Scientist: The target is the POTRA domain of the cell division protein FtsQ from Corynebacterium glutamicum: LKVGNIEVTGATRTDPDQVLEVSGIVEGENLFRVDATAAGQNIVELPWVKSVTVNRALPSTITVELTER

The starting nanobody, numbered sequentially along its chain, is: QVQLQESGGGLVQAGGSLRLSCAASGTISNIDLMGWYRQAPGKEREFVATISRRGITKYADSVKGRFTISRDNAKNTVYLQMNSLKPEDTAVYYCAVRWALRGPPVSVTAYWGQGTQVTVSS

Here is the predicted structure of the unmutated complex.
């Protein structure tokens, strides 16, 4: 299974392109080799991010759900 | 609509170098990620390298130290400098671009080029 899509929710003050950039997640990599914990740790460092959840939604989607301050 | 123009493939001897280029044009304003993937005969398409708009790079383990990805944001063009080529690098190389689609949720999708053949002879 490979990453085919990445969905970001909760990014109103935070630039969703910056979320994607710091996540390190790329399309076409093995879905289960994605380090969701590392991605979340990078995203939560963004200024307006209070919390983030990075999940796999089979068969091919990574979801990034963030809450802003 | 996005149009991808790939170039730079060809035949080269082992140890040699090639530079791939891919220019993206069309009605998109914010290409987030540009990259290269490859598919050898009888194998699945695999990730090779990507570069973000701000220059963050990621490489497959098999090409680290030998390949360098770069991009020119003004031209929406991504490059792959391939050095120290090995017969195992023989594949069709595909350019890919990604951008964010507006809306809740924000999502991304990728467009793929038609591919360019790279053949490395021993």
């Amino acid at each position: 299974l490979k990453v085919g899509n990445i969905e970001v929710t909760g990014a109103t003050r935070t630039d969703p392109d910056q979320v994607l950039e710091v996540s390190g997640i790329v399309e076409g990599e093995n879905l289960f080799r994605v380090d969701a914990t590392a991605a979340g740790q990078n995203i939560v460092e963004l200024p307006w991010v209070k919390s983030v959840t990075v999940n796999r939604a089979l068969p091919s989607t990574i979801t990034v759900e963030l809450t802003e301050r | 609509q996005v149009q991808l123009q790939e170039s730079g493939g060809g035949l080269v001897q082992a140890g040699g170098s090639l530079r791939l280029s891919c220019a993206a044009s069309g009605t998109i304003s914010n290409i987030d990620l540009m990259g290269w993937y490859r598919q050898a005969p009888g194998k699945e398409r695999e990730f090779v390298a990507t570069i973000s708009r701000r220059g963050i790079t990621k490489y497959a383990d098999s090409v680290k130290g030998r390949f360098t990805i770069s991009r020119d944001n003004a031209k929406n063009t991504v490059y792959l400098q391939m050095n120290s080529l090995k017969p195992e690098d023989t594949a069709v190389y595909y350019c890919a671009v990604r951008w964010a689609l507006r809306g809740p949720p924000v999502s991304v999708t990728a467009y793929w080029g038609q591919g360019t053949q790279v053949t490395v002879s021993s």

Colleague: All structures and changes in binding here are computed, and none is measured.

Scientist: The first round makes three mutations in the nanobody's CDR3 loop: arginine 98 to leucine, proline 105 to glutamine and valine 108 to serine. What happens?

Colleague: The starting design, our reference, has no reliable placement on the target, so the old residues have no known partners. Predicted affinity falls. The mutant's placement is also uncertain, and the loss can't be assigned to any one mutation.

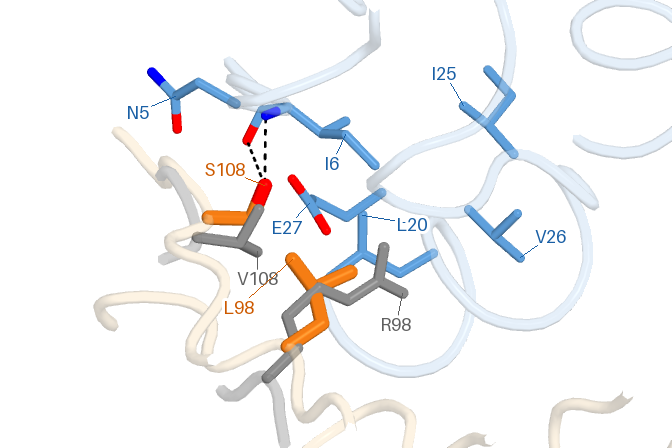
Valine 108 to serine and arginine 98 to leucine, with old side chains gray, new ones orange, and target residues including Ile6, Leu20 and Glu27 blue. In every panel, a dashed line is a polar contact in that particular model; the text follows the consensus of the predictions, so the two can differ.

Scientist: What about asparagine 30 to arginine in CDR1, with serine 52 to threonine in CDR2?

Colleague: Neither old residue has a contact we can trust. The pair is about level with the reference by the score. The added charge and methyl group bring no definite pose, and the reference stays.

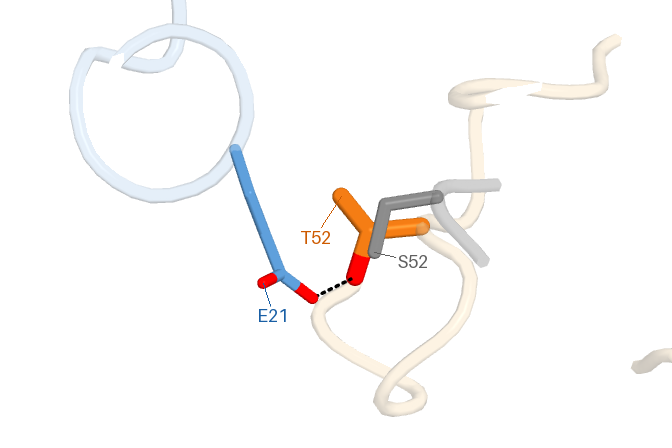
Serine 52 to threonine, shown with target Glu21.

Scientist: And valine 108 to isoleucine on its own?

Colleague: Val108's surroundings are unresolved. This mutant is less likely to bind, by the model. Isoleucine keeps the branching and adds one carbon, so extra hydrophobic bulk seems unhelpful here, though no dependable structure shows why.

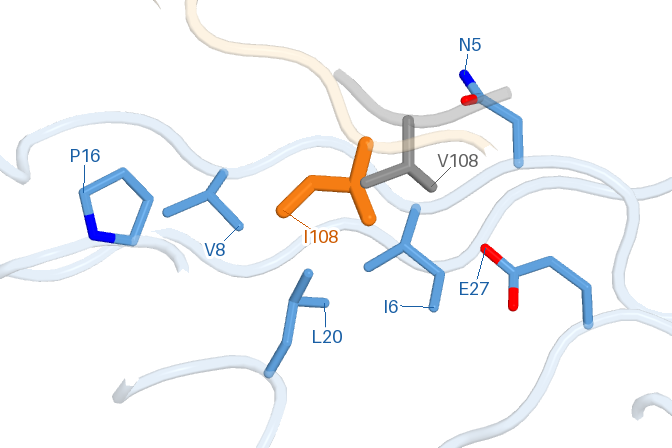
Valine 108 to isoleucine, with target residues including Ile6, Val8 and Leu20.

Scientist: How does arginine 54 to isoleucine in CDR2 fare alongside arginine 98 to valine?

Colleague: Neither arginine has an established partner. The mutations are predicted to destabilize the complex, and the pose remains unclear. Removing positive charges from a binder facing an acidic target might contribute, but that is conjecture.

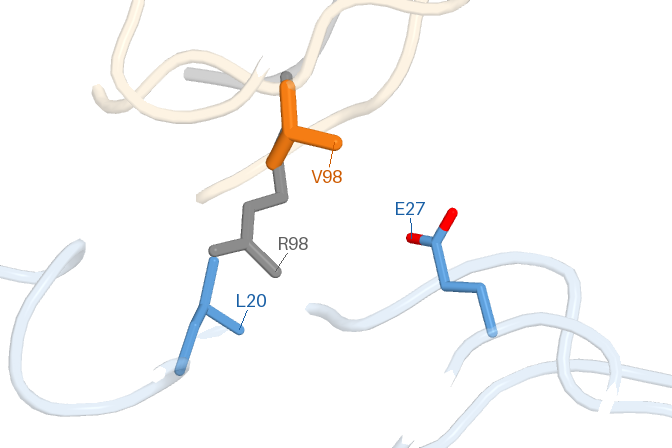
Arginine 98 to valine with target Leu20 and Glu27, the old binder laid onto the new pose.

Scientist: What does serine 107 to aspartate do in CDR3?

Colleague: We can't say what Ser107 touches. The mutant is inferior by the score, with no trustworthy contacts. A new carboxylate could be unwelcome among the target's many acidic residues.

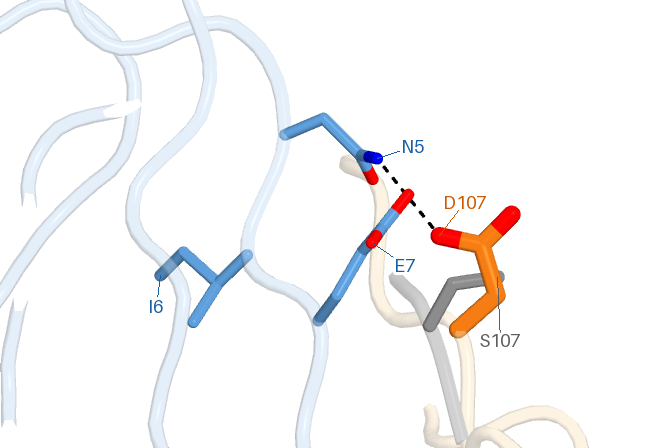
Serine 107 to aspartate, with target Asn5, Ile6 and Glu7.

Scientist: Next come leucine 33 to valine in CDR1, arginine 98 to glutamate and valine 108 to isoleucine. How do they compare?

Colleague: The old contacts are unknown, and predicted affinity drops. The model again settles on no arrangement. Ile108 is already unfavorable alone, so this says little about the charge reversal or the shorter side chain at 33.

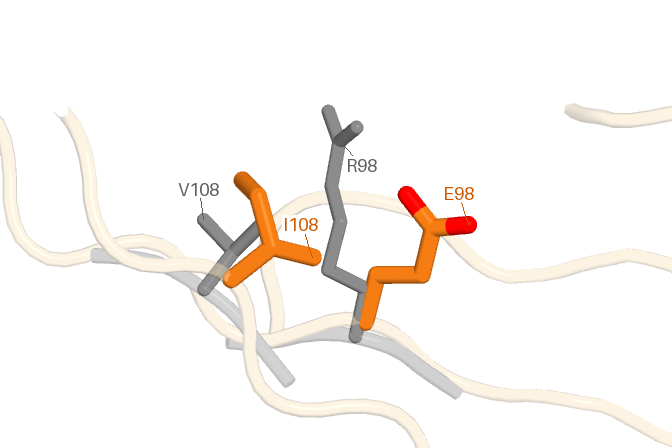
Arginine 98 to glutamate and valine 108 to isoleucine, the old binder laid onto the new pose, with no target residue near enough to draw.

Scientist: Suppose we take arginine 53 to threonine and arginine 54 to asparagine in CDR2, plus arginine 98 to tyrosine?

Colleague: None of those arginines can be placed against the target. Predicted affinity hardly moves, and the pose stays uncertain. Since this much positive charge can go without a net penalty, charge alone doesn't account for the results. We keep the reference.

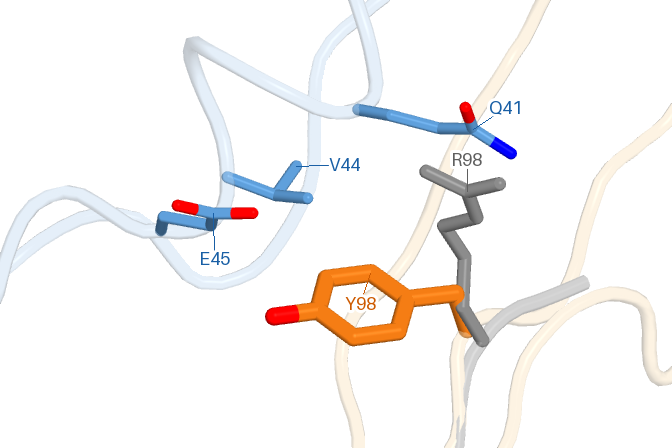
Arginine 98 to tyrosine with target Gln41, Val44 and Glu45, the old binder laid onto the new pose.

Scientist: And just arginine 98 to glutamine?

Colleague: Arg98's partners are undetermined. By the model, the mutant is less likely to bind. Glutamine is polar, but shorter and uncharged, and without a credible pose we can't tell which difference matters.

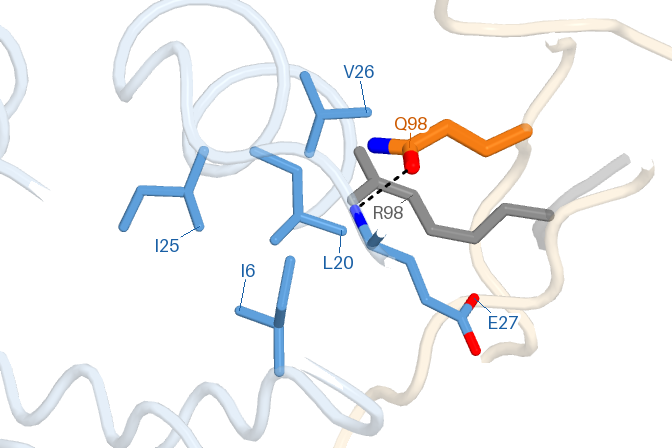
Arginine 98 to glutamine, with target residues including Ile25, Val26 and Glu27.

Scientist: What comes of serine 52 to lysine with proline 105 to methionine?

Colleague: Neither original residue has a defined contact. Together the mutations are predicted to destabilize the complex. Both introduce long, flexible side chains, but there is no reliable interface to explain the loss.

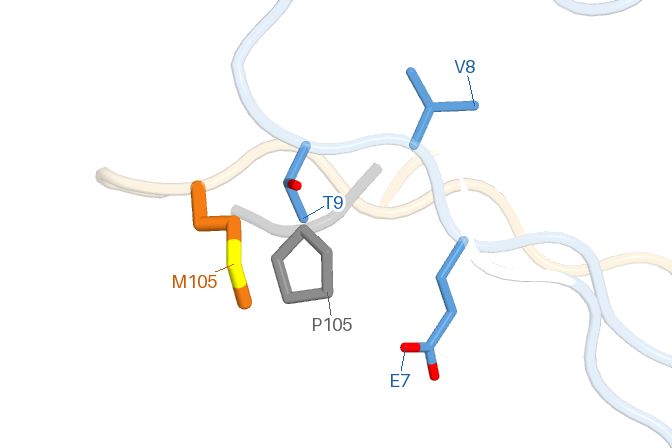
Proline 105 to methionine, with target Glu7, Val8 and Thr9.

Scientist: How about serine 52 to alanine, arginine 98 to lysine and valine 108 to methionine?

Colleague: Again, the old partners are unknown. This combination is inferior by the score and has no settled pose. Lysine preserves the charge at 98, but the accompanying mutations obscure whether it can stand in for arginine.

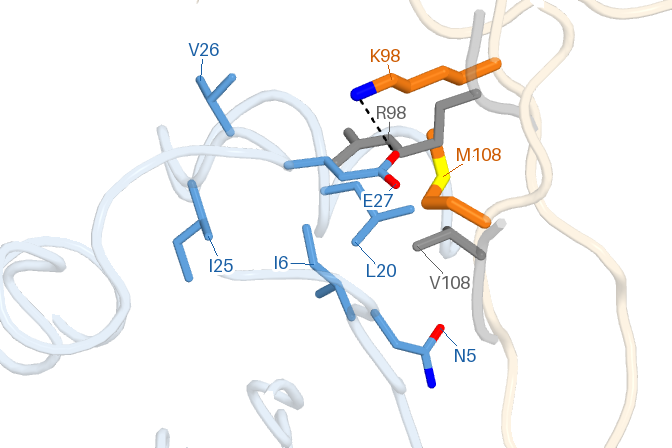
Arginine 98 to lysine and valine 108 to methionine, with target residues including Ile6, Leu20 and Glu27.

Scientist: What does aspartate 32 to glutamate do in CDR1?

Colleague: Asp32 has no assignable contact. The mutant is about as likely to bind as the reference, by the model, and its placement is no clearer. Lengthening the side chain while keeping its charge seems to matter little, and the reference stands.

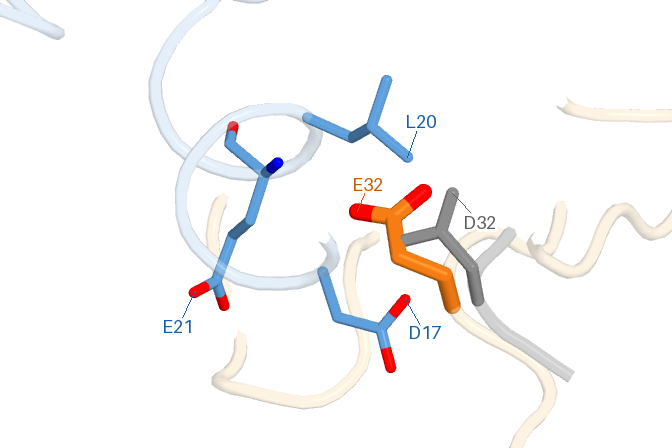
Aspartate 32 to glutamate, with target Asp17, Leu20 and Glu21.

Scientist: And isoleucine 56 to histidine in CDR2, with valine 106 to asparagine and valine 108 to tyrosine in CDR3?

Colleague: What these aliphatic residues touch is unresolved. Predicted affinity falls. All become more polar, and two become aromatic, but the uncertain pose leaves the cause open.

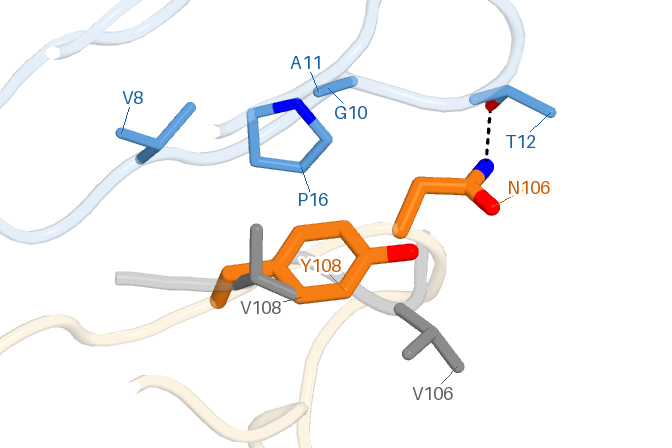
Valine 108 to tyrosine and valine 106 to asparagine, with target residues including Val8, Thr12 and Pro16, the old binder laid onto the new pose.

Scientist: What about proline 105 to valine together with valine 108 to threonine?

Colleague: Neither old residue has a dependable contact. Predicted affinity rises sharply, and this becomes the reference. A well-defined pose emerges, with Val105 resting against target Glu7 and Thr9. Thr108 makes a backbone-to-backbone hydrogen bond with target Ile6, and its hydroxyl bonds to that backbone too. It also hydrogen-bonds to target Asn5 and Glu27 and lies against Leu20.

Scientist: Why might that chemistry suit the site?

Colleague: CDR3 appears to pair with the edge of a target strand. Valine and threonine both favor extended backbones, while proline restricts them. Threonine also offers a hydroxyl in a valine-sized branched shape, a combination that serine, isoleucine, methionine and tyrosine all lack. That is inference, and the two mutations share the credit.

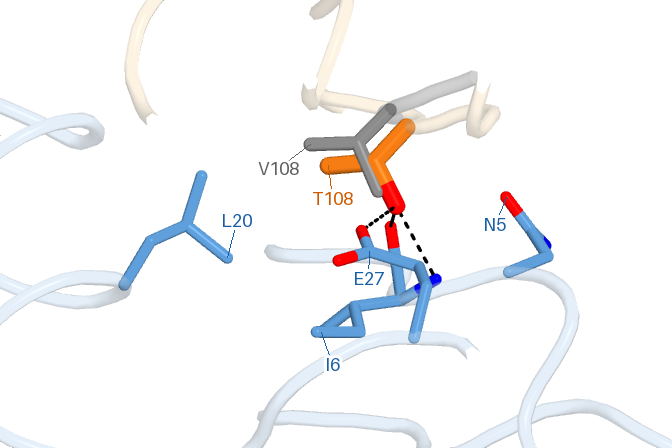
Valine 108 to threonine, with target Asn5, Ile6, Leu20 and Glu27.

Scientist: From that reference, what follows from arginine 53 to valine, proline 104 to valine and serine 107 to phenylalanine?

Colleague: Arg53 has no consistent partner, Pro104 grazes target Val8, Thr9 and Gly10, and Ser107 hydrogen-bonds to target Asn5. The mutant is far less likely to bind, by the model, and the defined pose is lost. Phenylalanine can't make serine's side-chain bond, and replacing proline may loosen the loop, but the effects can't be separated.

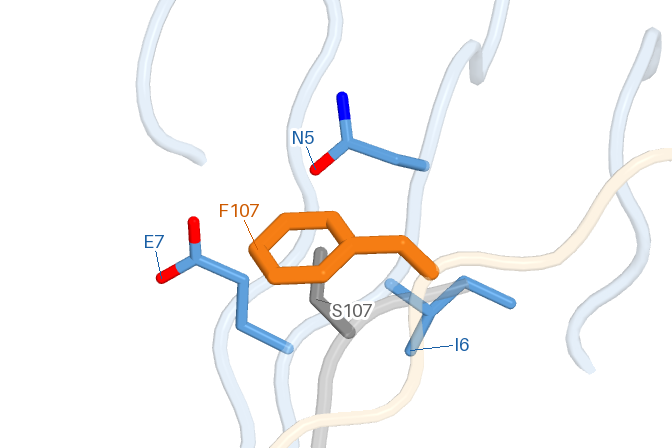
Serine 107 to phenylalanine, with target Asn5, Ile6 and Glu7.

Scientist: How does aspartate 32 to asparagine fare with threonine 109 to isoleucine and alanine 110 to glutamine, both in CDR3?

Colleague: Asp32 sits near the like charge of target Asp17, Thr109 brushes target Gly4, and Ala110 lies against target Glu27. The trio is superior by the score and becomes the reference. Asn32 hydrogen-bonds to Asp17's backbone and touches target Leu20. Ile109 has no persistent contact, and Gln110 stays against Glu27. Relief of charge repulsion is a plausible reason, and glutamate at 32 would have offered none, but Asn32 isn't tested alone.

Scientist: Does anything else shift?

Colleague: Framework residues Tyr37, Arg45 and Phe47 gain contacts with target Glu27, Lys2 and Val26, respectively. Meanwhile, the binder's Arg54 loses its salt bridge to target Asp15, Arg98 leaves Leu20, and Thr108's backbone loses its bond to Asn5.

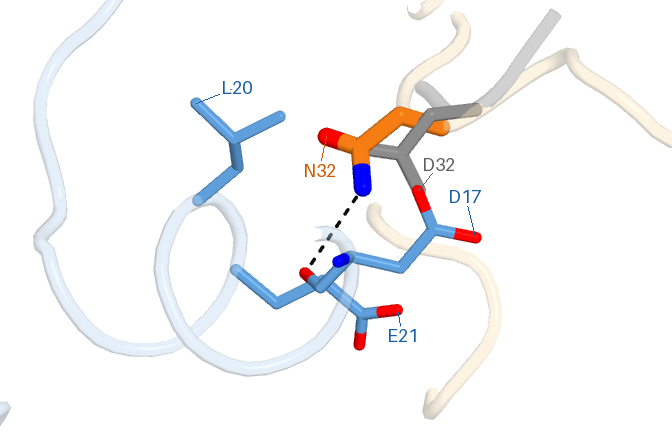
Aspartate 32 to asparagine, with target Asp17, Leu20 and Glu21.

Scientist: And alanine 100 to tyrosine in CDR3?

Colleague: Ala100 only just reaches target Asp17 and Leu20. The mutation is predicted to stabilize the complex, so it joins the reference. Tyr100 lies against both residues and hydrogen-bonds to Asp17. The ring probably fills space that alanine leaves empty, while the hydroxyl suits the acidic neighbor. The binder's Asn32 gains another bond to Asp17, though Arg102 loses its salt bridge there. Thr108 gains side-chain contact with target Ile6 and gives up its bond to Glu27.

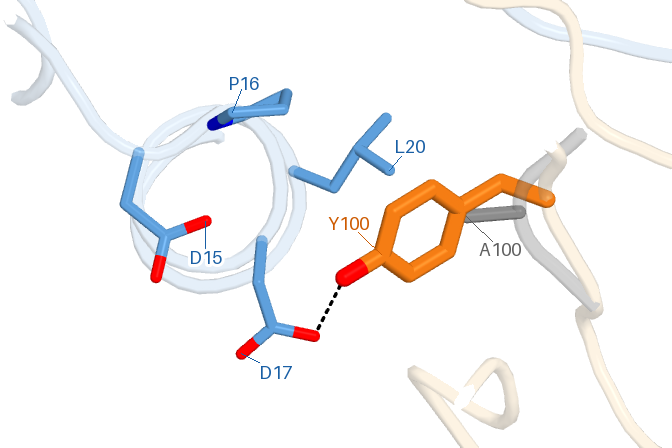
Alanine 100 to tyrosine, with target Asp15, Pro16, Asp17 and Leu20.

Scientist: What about serine 107 to tryptophan?

Colleague: In this reference, Ser107 lightly touches target Asn5, Ile6 and Glu7. Predicted affinity falls steeply. Despite its size, Trp107 merely skims Asn5 and Ile6, while the binder's Arg102 gains contact with target Pro16. Those contacts don't explain such a large loss. A rigid aromatic group may suit this polar stretch of strand poorly, which would fit the phenylalanine round too.

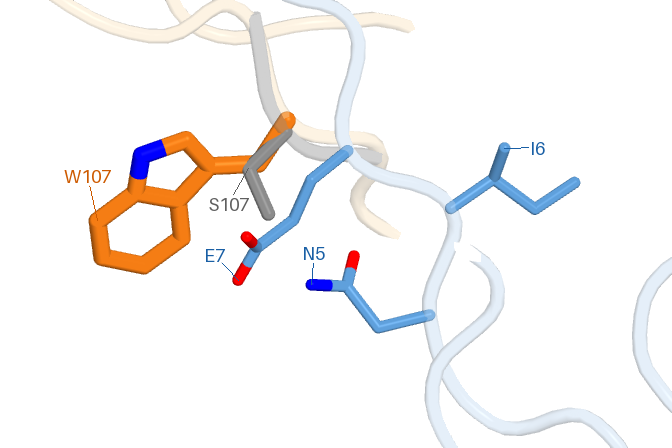
Serine 107 to tryptophan, with target Asn5, Ile6 and Glu7.

Scientist: And valine 105 back to proline, with serine 107 to arginine?

Colleague: Val105 rests against target Glu7 and Thr9, and Ser107 has those same light contacts. Predicted affinity is essentially unchanged, so the reference stays. Pro105 only grazes target Val8 and Thr9, while Arg107 lies along Glu7 and forms a salt bridge with it. The binder's Arg102 loses its bridge to target Asp15. Gains and losses may cancel. Length alone seems no obstacle at 107, and valine at 105 isn't indispensable in this combination.

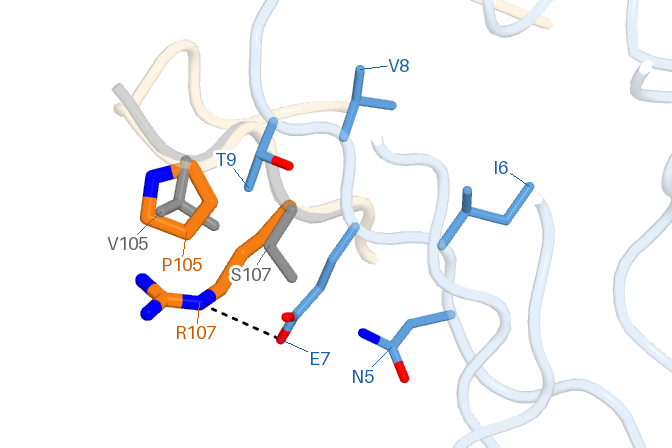
Valine 105 to proline and serine 107 to arginine, with the target strand from Asn5 to Thr9.

Scientist: What happens with leucine 33 to phenylalanine and proline 104 to leucine?

Colleague: Leu33 has slight contact with target Glu27, and Pro104 with target Val8, Thr9 and Gly10. The pair is far inferior by the score. Phe33 presses against target Leu20 and Glu21, while Leu104 touches no more than proline does. The binder's Val106 gains contact with Val8, and Thr108 regains its bond to Glu27. However, Asn32 loses its hold on Asp17's backbone and on Leu20, and Arg54's backbone loses its bond to Glu21. The ring may displace its neighbors from the target helix, or the loop may need proline's rigidity.

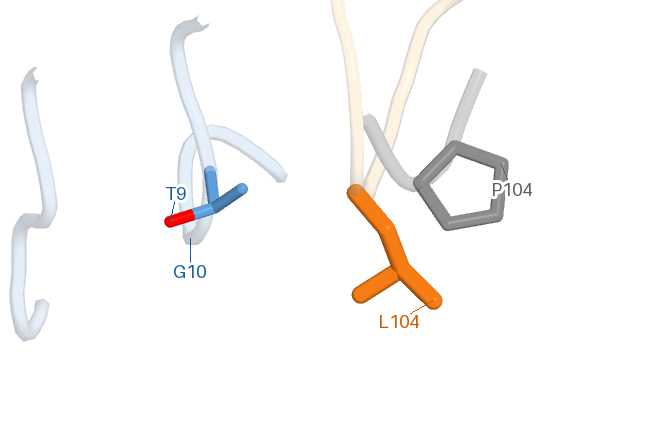
Proline 104 to leucine, with target Thr9 and Gly10.

Scientist: Which design comes out best overall?

Colleague: The one carrying Asn32, Tyr100, Val105, Thr108, Ile109 and Gln110. It has a confidently modelled interface and is far more likely to bind than the start, by the model: QVQLQESGGGLVQAGGSLRLSCAASGTISNINLMGWYRQAPGKEREFVATISRRGITKYADSVKGRFTISRDNAKNTVYLQMNSLKPEDTAVYYCAVRWYLRGPVVSTIQYWGQGTQVTVSS

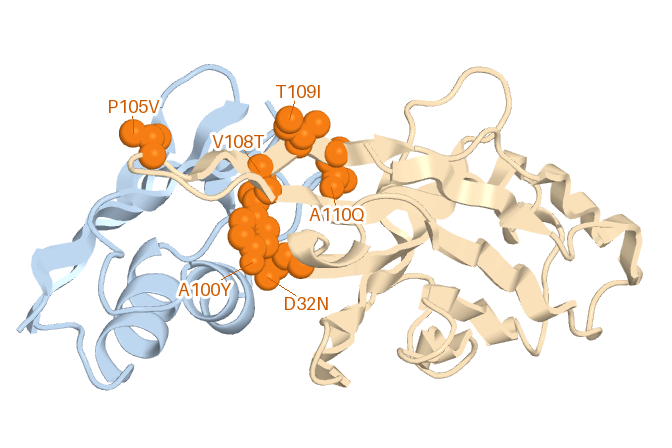
The whole final complex, with the target pale blue, the binder pale orange and side chains that differ from the start as orange spheres.

Scientist: So what does this target want from a binder?

Colleague: The predictions favor a CDR3 that pairs with the target's strand, through backbone bonds from Val106 to target Val8 and from Thr108 to target Ile6. Small branched side chains suit this stretch, with valine at 105 and threonine's hydroxyl at 108.

Around target Asp17 and Leu20, they favor neutral hydrogen-bonding residues that also fill space: Asn32 and Tyr100. Ser52 and Ile56 meet target Glu21. Positive side chains answer the acidic surface, with the binder's Arg53 at Asp17, Arg54 at Asp17 and Glu21, Lys58 at Glu29, Arg98 at Glu27 and Arg102 at Asp15. The binder's Tyr37, Phe47 and Gln110 cover the target loop at Val26 and Glu27, while its Glu44 and Arg45 hold target Lys2.

The predictions argue against aspartate or large aromatics at 107, extra bulk at 108 and glutamine at 98. More tentatively, since the evidence comes from combined mutations, they favor avoiding negative charge at 32 and keeping Leu33 and Pro104.